Q: The target is a YCII-related domain-containing protein from Janthinobacterium sp. AD80, possibly one domain of it, and the binder is a 75-residue minibinder.

Target sequence: MNDYIIFMHDDTETPVDVATPAWDSYFAMLRASGRFCGGSSIDAGVCVHRSGQAREVTPHLSGYIRVQAESIDDAKRLLIGNPVLNAGGTLEIRELPQD

Starting design: MKSIKEIAEEFLEYFREDYSYVYRYYLEDPKKLGEFYDFLDENKFQFREILEEFLGDPDGIDFDEFIEEFKKVVQ

How does the binder sit?

A: Three binder helices and a loop meet a site formed by target helices and the loop from Ile80 to Asn82. Mostly aromatic binder side chains surround the target's Met29 and Ile80, while polar ones reach its Arg77 and Asn86. All structures and binding effects here are predictions, not experimental findings.

Q: Taking that design as the parent sequence, what does Y21R do?

A: The binder's Tyr21, in helix 2, lies against target Met29, Ser33 and Leu78 and hydrogen-bonds to the backbone of Arg77. The mutation is predicted to destabilize the complex. Arginine keeps only the Ser33 contact and meets target Arg35, so lost nonpolar packing and charge repulsion probably both contribute.

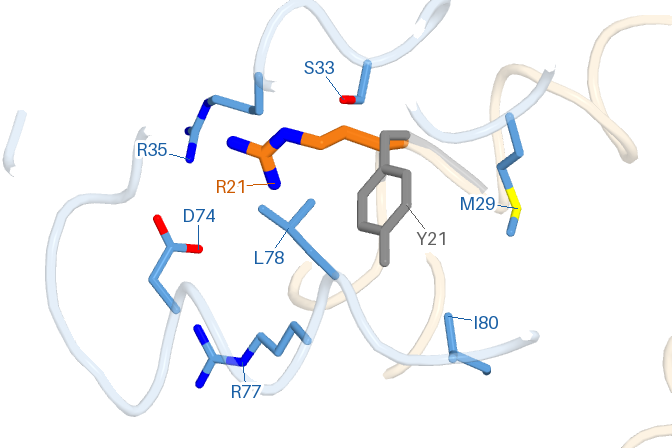
Y21R is shown near target Met29, Ser33, Arg35 and Leu78, with the old side chain gray, the new one orange and target residues blue. Throughout, dashed lines are the polar contacts of just the one model drawn; the description keeps to bonds found in a majority of the models.

Q: What about F39N/Q46L, both in helix 3?

A: Phe39 covers target Met29, Ile80 and Gly81. Gln46 touches target Ile80, Leu85 and Asn86, hydrogen-bonding to Asn86 and the backbone of Gly81 and Asn82. The pair is predicted to destabilize the complex greatly, leaving no reliable placement for the binder. Asparagine offers little nonpolar surface and leucine's side chain cannot hydrogen-bond, so either could be responsible.

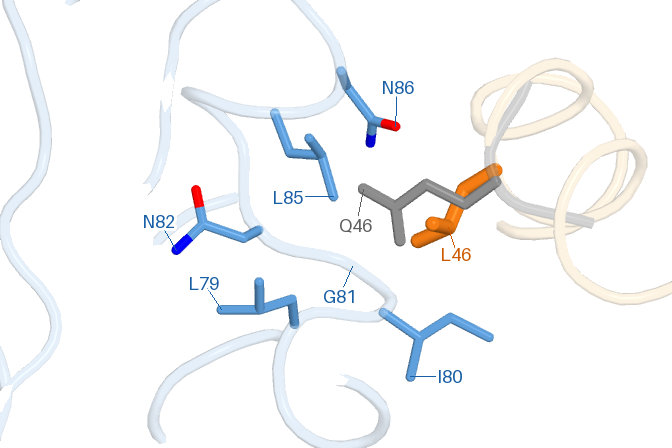
Q46L is shown near target Ile80, Gly81, Asn82 and Asn86, with the mutant overlaid on the parent's pose.

Q: And D18E/F39Y?

A: Asp18, in helix 1, forms a salt bridge with target Arg77, and Phe39 covers target Met29, Ile80 and Gly81. This mutant is predicted to destabilize the complex. Both replacements keep those partners, and binder Glu53 also pairs with Arg77, although binder Glu42 loses a backbone hydrogen bond to target Asn86. Burying tyrosine's hydroxyl may be costly, but the contacts give no clear explanation.

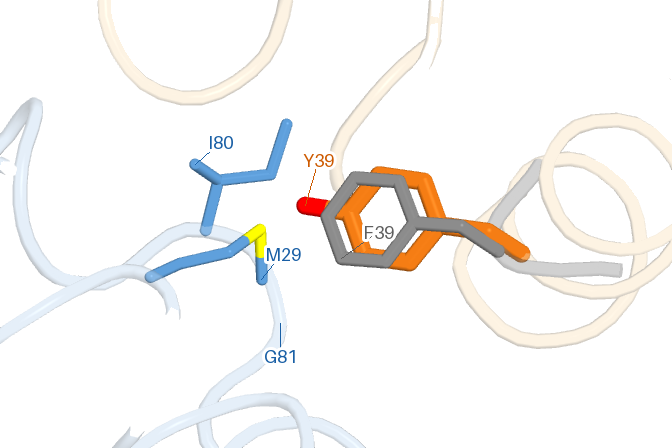
F39Y appears beside target Met29, Ile80 and Gly81.

Q: How does Y26S fare?

A: Tyr26, in helix 2, rests on target Met29. Serine is predicted to destabilize the complex severely, and the binding arrangement becomes uncertain. It is probably too small to cover the methionine as the ring does.

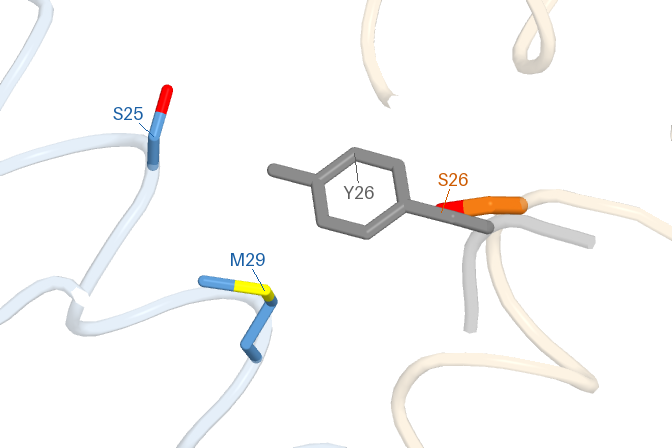
Y26S is drawn with target Ser25 and Met29.

Q: What about Y26I at the same position?

A: This replaces the same ring on target Met29, and again the prediction is a strongly destabilized complex with no dependable pose. Hydrophobicity alone seems insufficient. Tyrosine's reach and flat face may be what matter, since aromatic rings pair well with methionine sulfur.

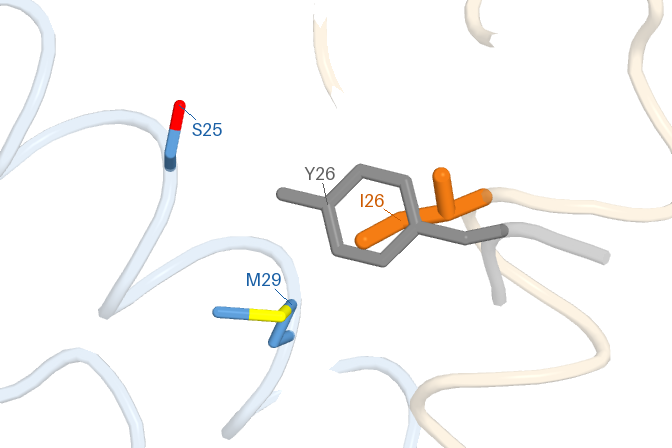
Y26I is drawn with target Ser25 and Met29.

Q: What happens with Y21F/Y37K?

A: Tyr21 touches target Met29, Ser33 and Leu78 and bonds to the Arg77 backbone, while Tyr37, in helix 3, has no lasting target contact. Together the mutations are predicted to stabilize the complex, and this mutant becomes the parent sequence. Phe21 gives up the hydrogen bond but keeps the other contacts and adds packing against target Arg77 and Ile80. Without a hydroxyl, the ring may settle better into this nonpolar patch. Lys37 makes no steady contact, though its contribution cannot be separated out.

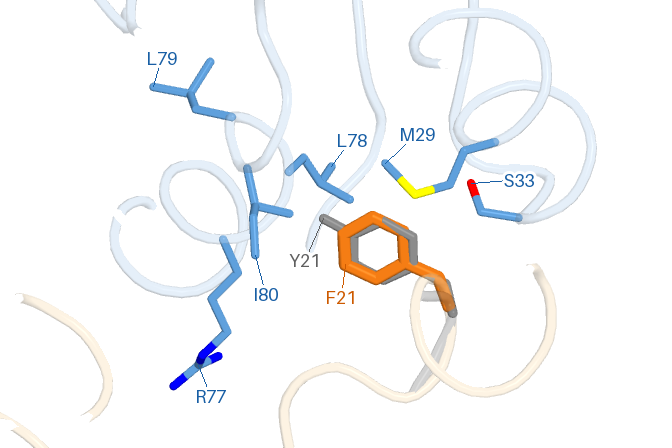
Y21F is shown among target Met29, Ser33, Arg77, Leu78 and Ile80.

Q: On that parent sequence, what does F39E do?

A: It removes the ring covering target Met29, Ile80 and Gly81. The complex is predicted to be greatly destabilized, with no trustworthy pose. Glutamate would bring a charge against nonpolar surface, probably shedding water without finding a partner in return.

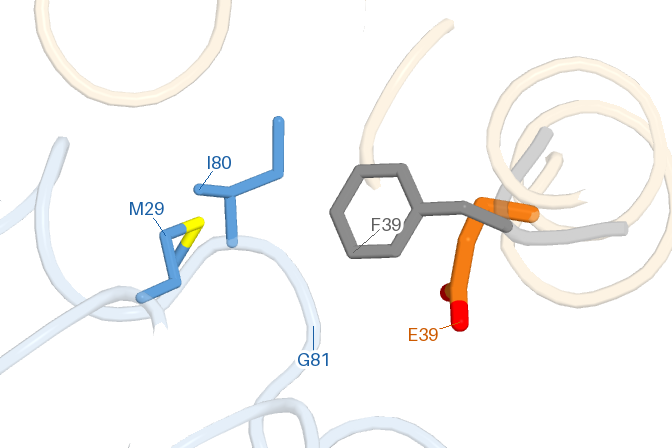
F39E appears beside target Met29, Ile80 and Gly81.

Q: And Y19R/Y25I?

A: Tyr19, in the loop after helix 1, leans on target Arg77 and Ile80. Tyr25, in helix 2, spans target Ala28, Met29 and Ala32. Replacing both is predicted to destabilize the complex sharply, and the binder has no convincing placement. The new arginine may repel Arg77, and isoleucine may cover less of the target helix, but this mutant cannot distinguish those effects.

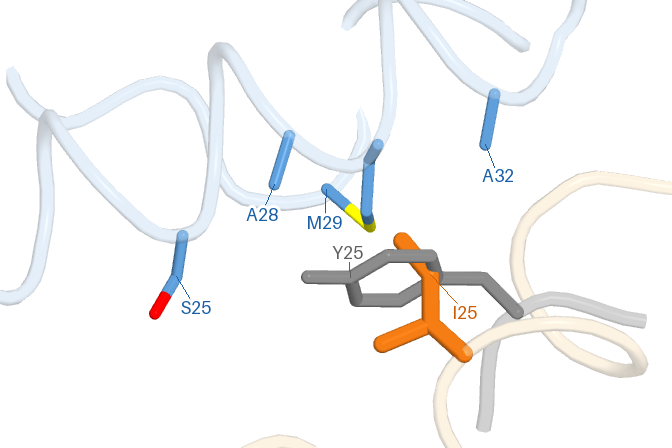
Y25I is shown facing target Ala28, Met29 and Ala32.

Q: What about F39L/Q46E?

A: Phe39 covers target Met29, Ile80 and Gly81. In this parent, Gln46 touches target Ile80 and Leu85 and bonds to the Gly81 backbone. A large destabilization of the complex is predicted. Leu39 only grazes Gly81, Glu46 retains just Leu85, and binder Tyr26 loses target Met29. Leucine probably underfills the ring's space, while glutamate lacks the amide that can donate a hydrogen bond to a backbone carbonyl. Either could matter.

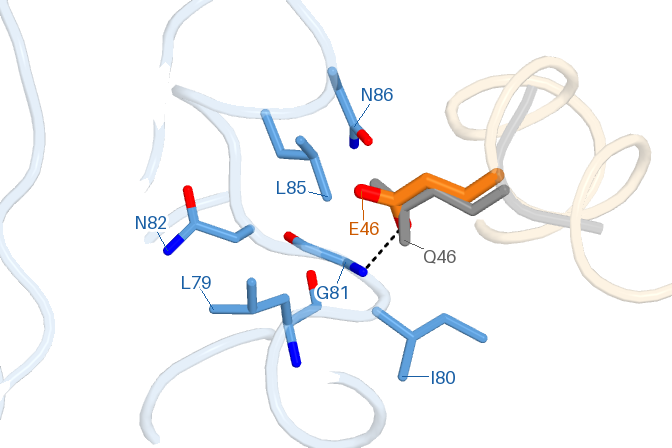
Q46E is shown near target Ile80, Gly81 and Leu85.

Q: How does F15Y/Y25A turn out?

A: Phe15, in helix 1, touches target Ile80, and Tyr25 lies along target Ala28, Met29 and Ala32. The mutant is predicted to destabilize the complex heavily, and its pose is unresolved. Alanine would expose much of that helix surface, and the added hydroxyl may sit poorly beside Ile80, but neither effect is isolated.

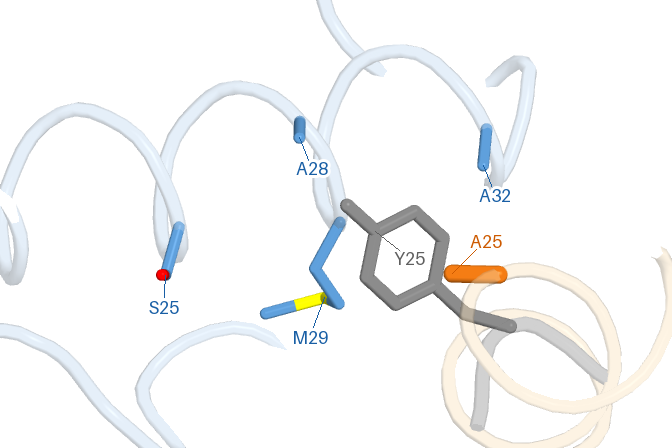
Y25A is shown facing target Ala28, Met29 and Ala32.

Q: What does E42D change?

A: Glu42, in helix 3, only brushes target Asn86 in this parent. The predicted stability of the complex is essentially unchanged, so the parent sequence stays. Asp42 hydrogen-bonds to Asn86 through its backbone, which may explain why side-chain length matters little.

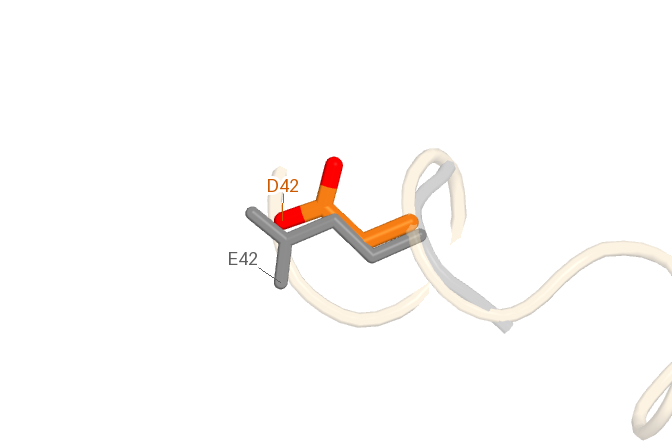
E42D is shown with no target residue close enough to draw.

Q: And F21Y/F47N?

A: Phe21 contacts target Met29, Ser33, Arg77, Leu78 and Ile80, and Phe47, in helix 3, also meets Ile80. These mutations are predicted to destabilize the complex drastically, with no credible pose remaining. Because the starting design accommodates Tyr21, suspicion falls more on Asn47, which would put a small polar group beside Ile80. That remains an inference, as both change together.

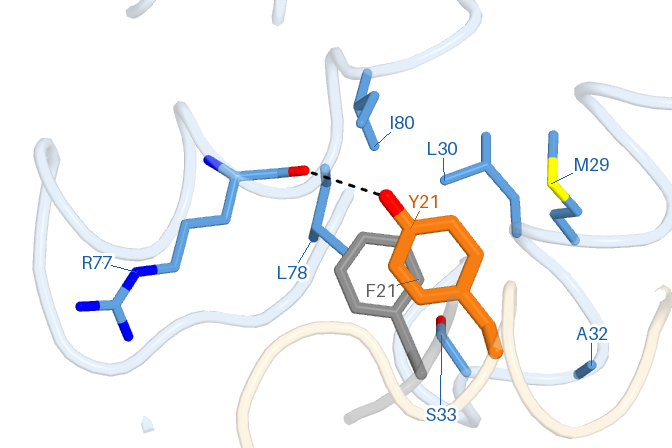
F21Y is shown among target Met29, Ser33, Arg77, Leu78 and Ile80.

Q: What happens with D18N/Y19L?

A: Asp18 only skims target Arg77 in this parent, while Tyr19 leans on target Arg77 and Ile80. The prediction is that the pair destabilizes the complex. Yet Asn18 touches and hydrogen-bonds to Arg77, Leu19 keeps both partners, and binder Glu53 gains a salt bridge to Arg77. The contacts do not explain the result, though losing a negative charge or an aromatic face near arginine could be costly.

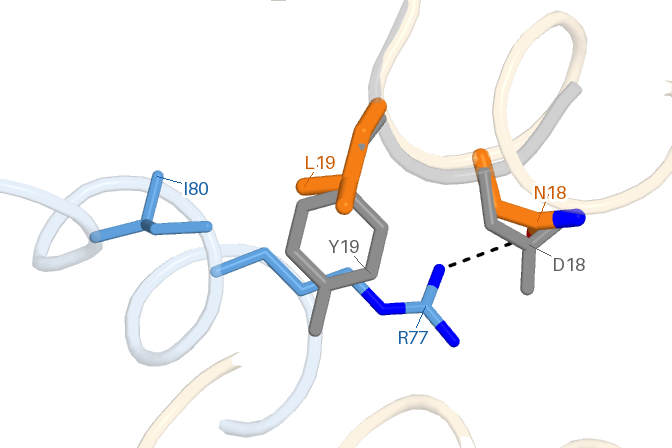
D18N/Y19L is drawn with target Arg77 and Ile80.

Q: What about I50V?

A: Ile50, in helix 3, sits against target Ile80. Valine is predicted to leave the complex about as stable, and is not carried forward. It hardly reaches Ile80, suggesting that this contact contributes little.

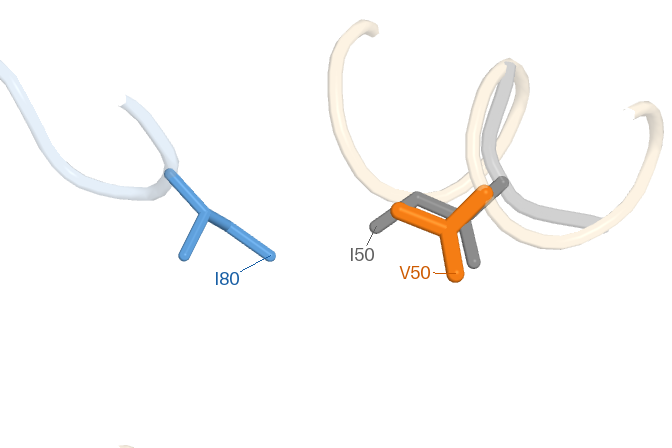
I50V is drawn with target Ile80.

Q: What does Y25I do alone?

A: It replaces the ring spanning target Ala28, Met29 and Ala32, and is predicted to destabilize the complex. Ile25 no longer reaches Ala28, binder Phe21 loses target Arg77, and binder Tyr26 loses Met29. New hydrogen bonds from binder Arg24 and Gln46 to the backbone of target Ala32 and Leu79, respectively, apparently fail to compensate. The broad ring may help seat its neighbors. Since Y19R/Y25I fares much worse on the same parent, Y19R appears to add its own penalty.

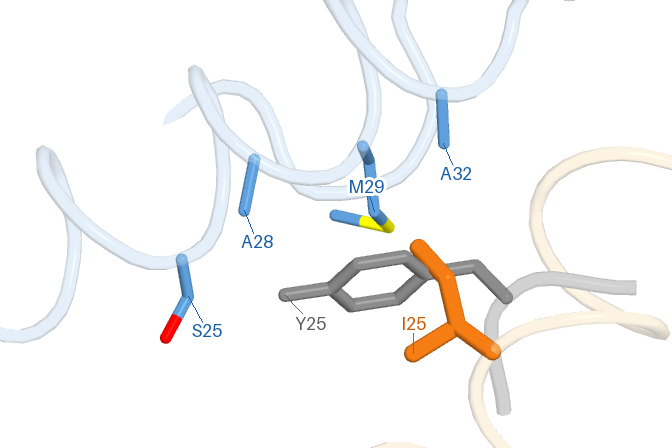
Y25I is shown facing target Ala28, Met29 and Ala32.

Q: And V22A?

A: Val22, in helix 2, rests against target Met29. Alanine is predicted to stabilize the complex, making this mutant the parent sequence. Ala22 touches target Met29 and Ile80 only lightly, so added contact does not explain the gain. It may leave the surrounding rings more room, and alanine also favors a helix more than valine does.

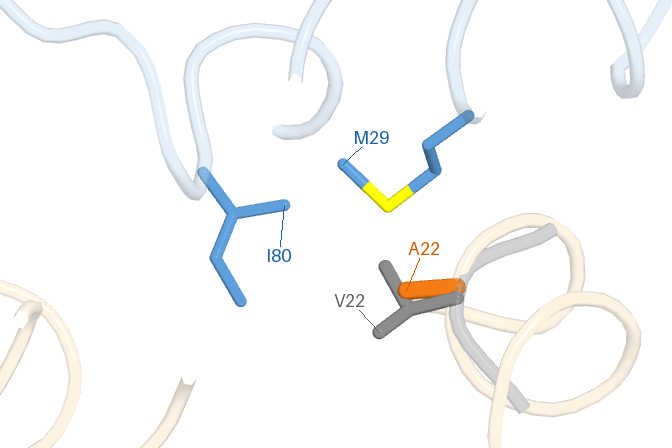
V22A is drawn with target Met29 and Ile80.

Q: How does P58V fare?

A: Pro58 lies in a binder loop with no persistent target contact. The mutation is predicted neither to stabilize nor to destabilize the complex appreciably, and the parent sequence stays. Valine also makes no steady contact, which probably explains the indifference.

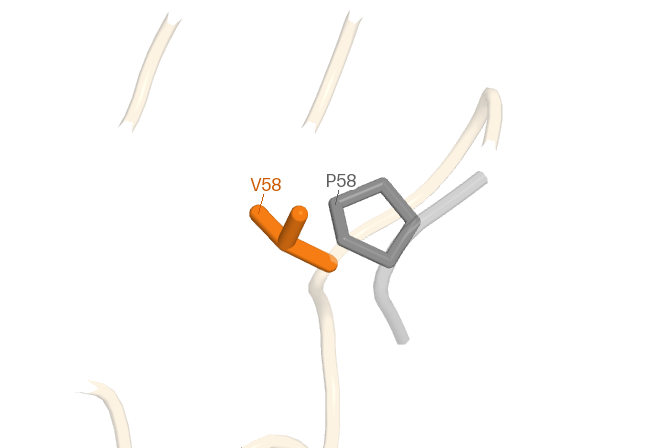
P58V is shown with no target residue close enough to draw.

Q: Which design is best overall?

A: The one carrying Y21F/V22A/Y37K. It is predicted to form a far more stable complex than the starting design, with a confidently modelled interface.

Final design: MKSIKEIAEEFLEYFREDYSFAYRYYLEDPKKLGEFKDFLDENKFQFREILEEFLGDPDGIDFDEFIEEFKKVVQ

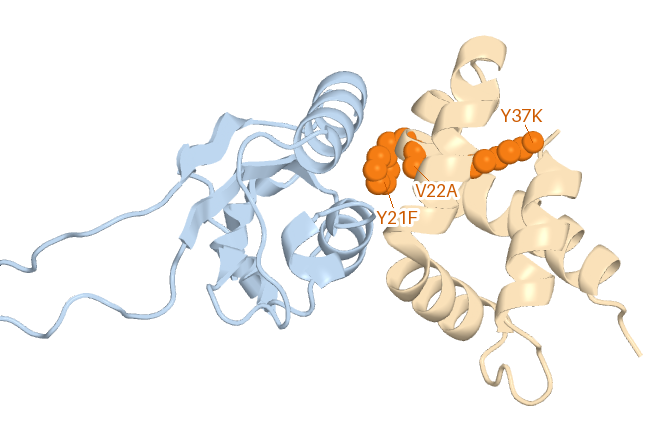
The whole final complex is shown with the target pale blue, the binder pale orange and side chains that differ from the start as orange spheres.

Q: What does this target want from a binder?

A: The predictions favor an aromatic cover over the target's Met29 and Ile80. The clearest cases are the binder's Tyr25, Tyr26 and Phe39, where single replacements weaken predicted binding. Phenylalanine is favored at binder position 21, though it arrives together with Lys37, and small alanine is preferred to valine at 22.

Paired mutations suggest, less directly, keeping binder Phe15 and Phe47 against target Ile80, Asp18 and Tyr19 beside target Arg77, and the Gln46 amide bonded to the backbone of target Gly81 and Asn82. Binder positions 42, 50 and 58 tolerate the replacements tried.

The predictions disfavor trading the central rings for smaller side chains, putting charge against the nonpolar patch, and placing arginine near the target's Arg35 or Arg77. Extra hydrogen bonds or salt bridges at the rim do not appear to make up for a poorer fit at the center.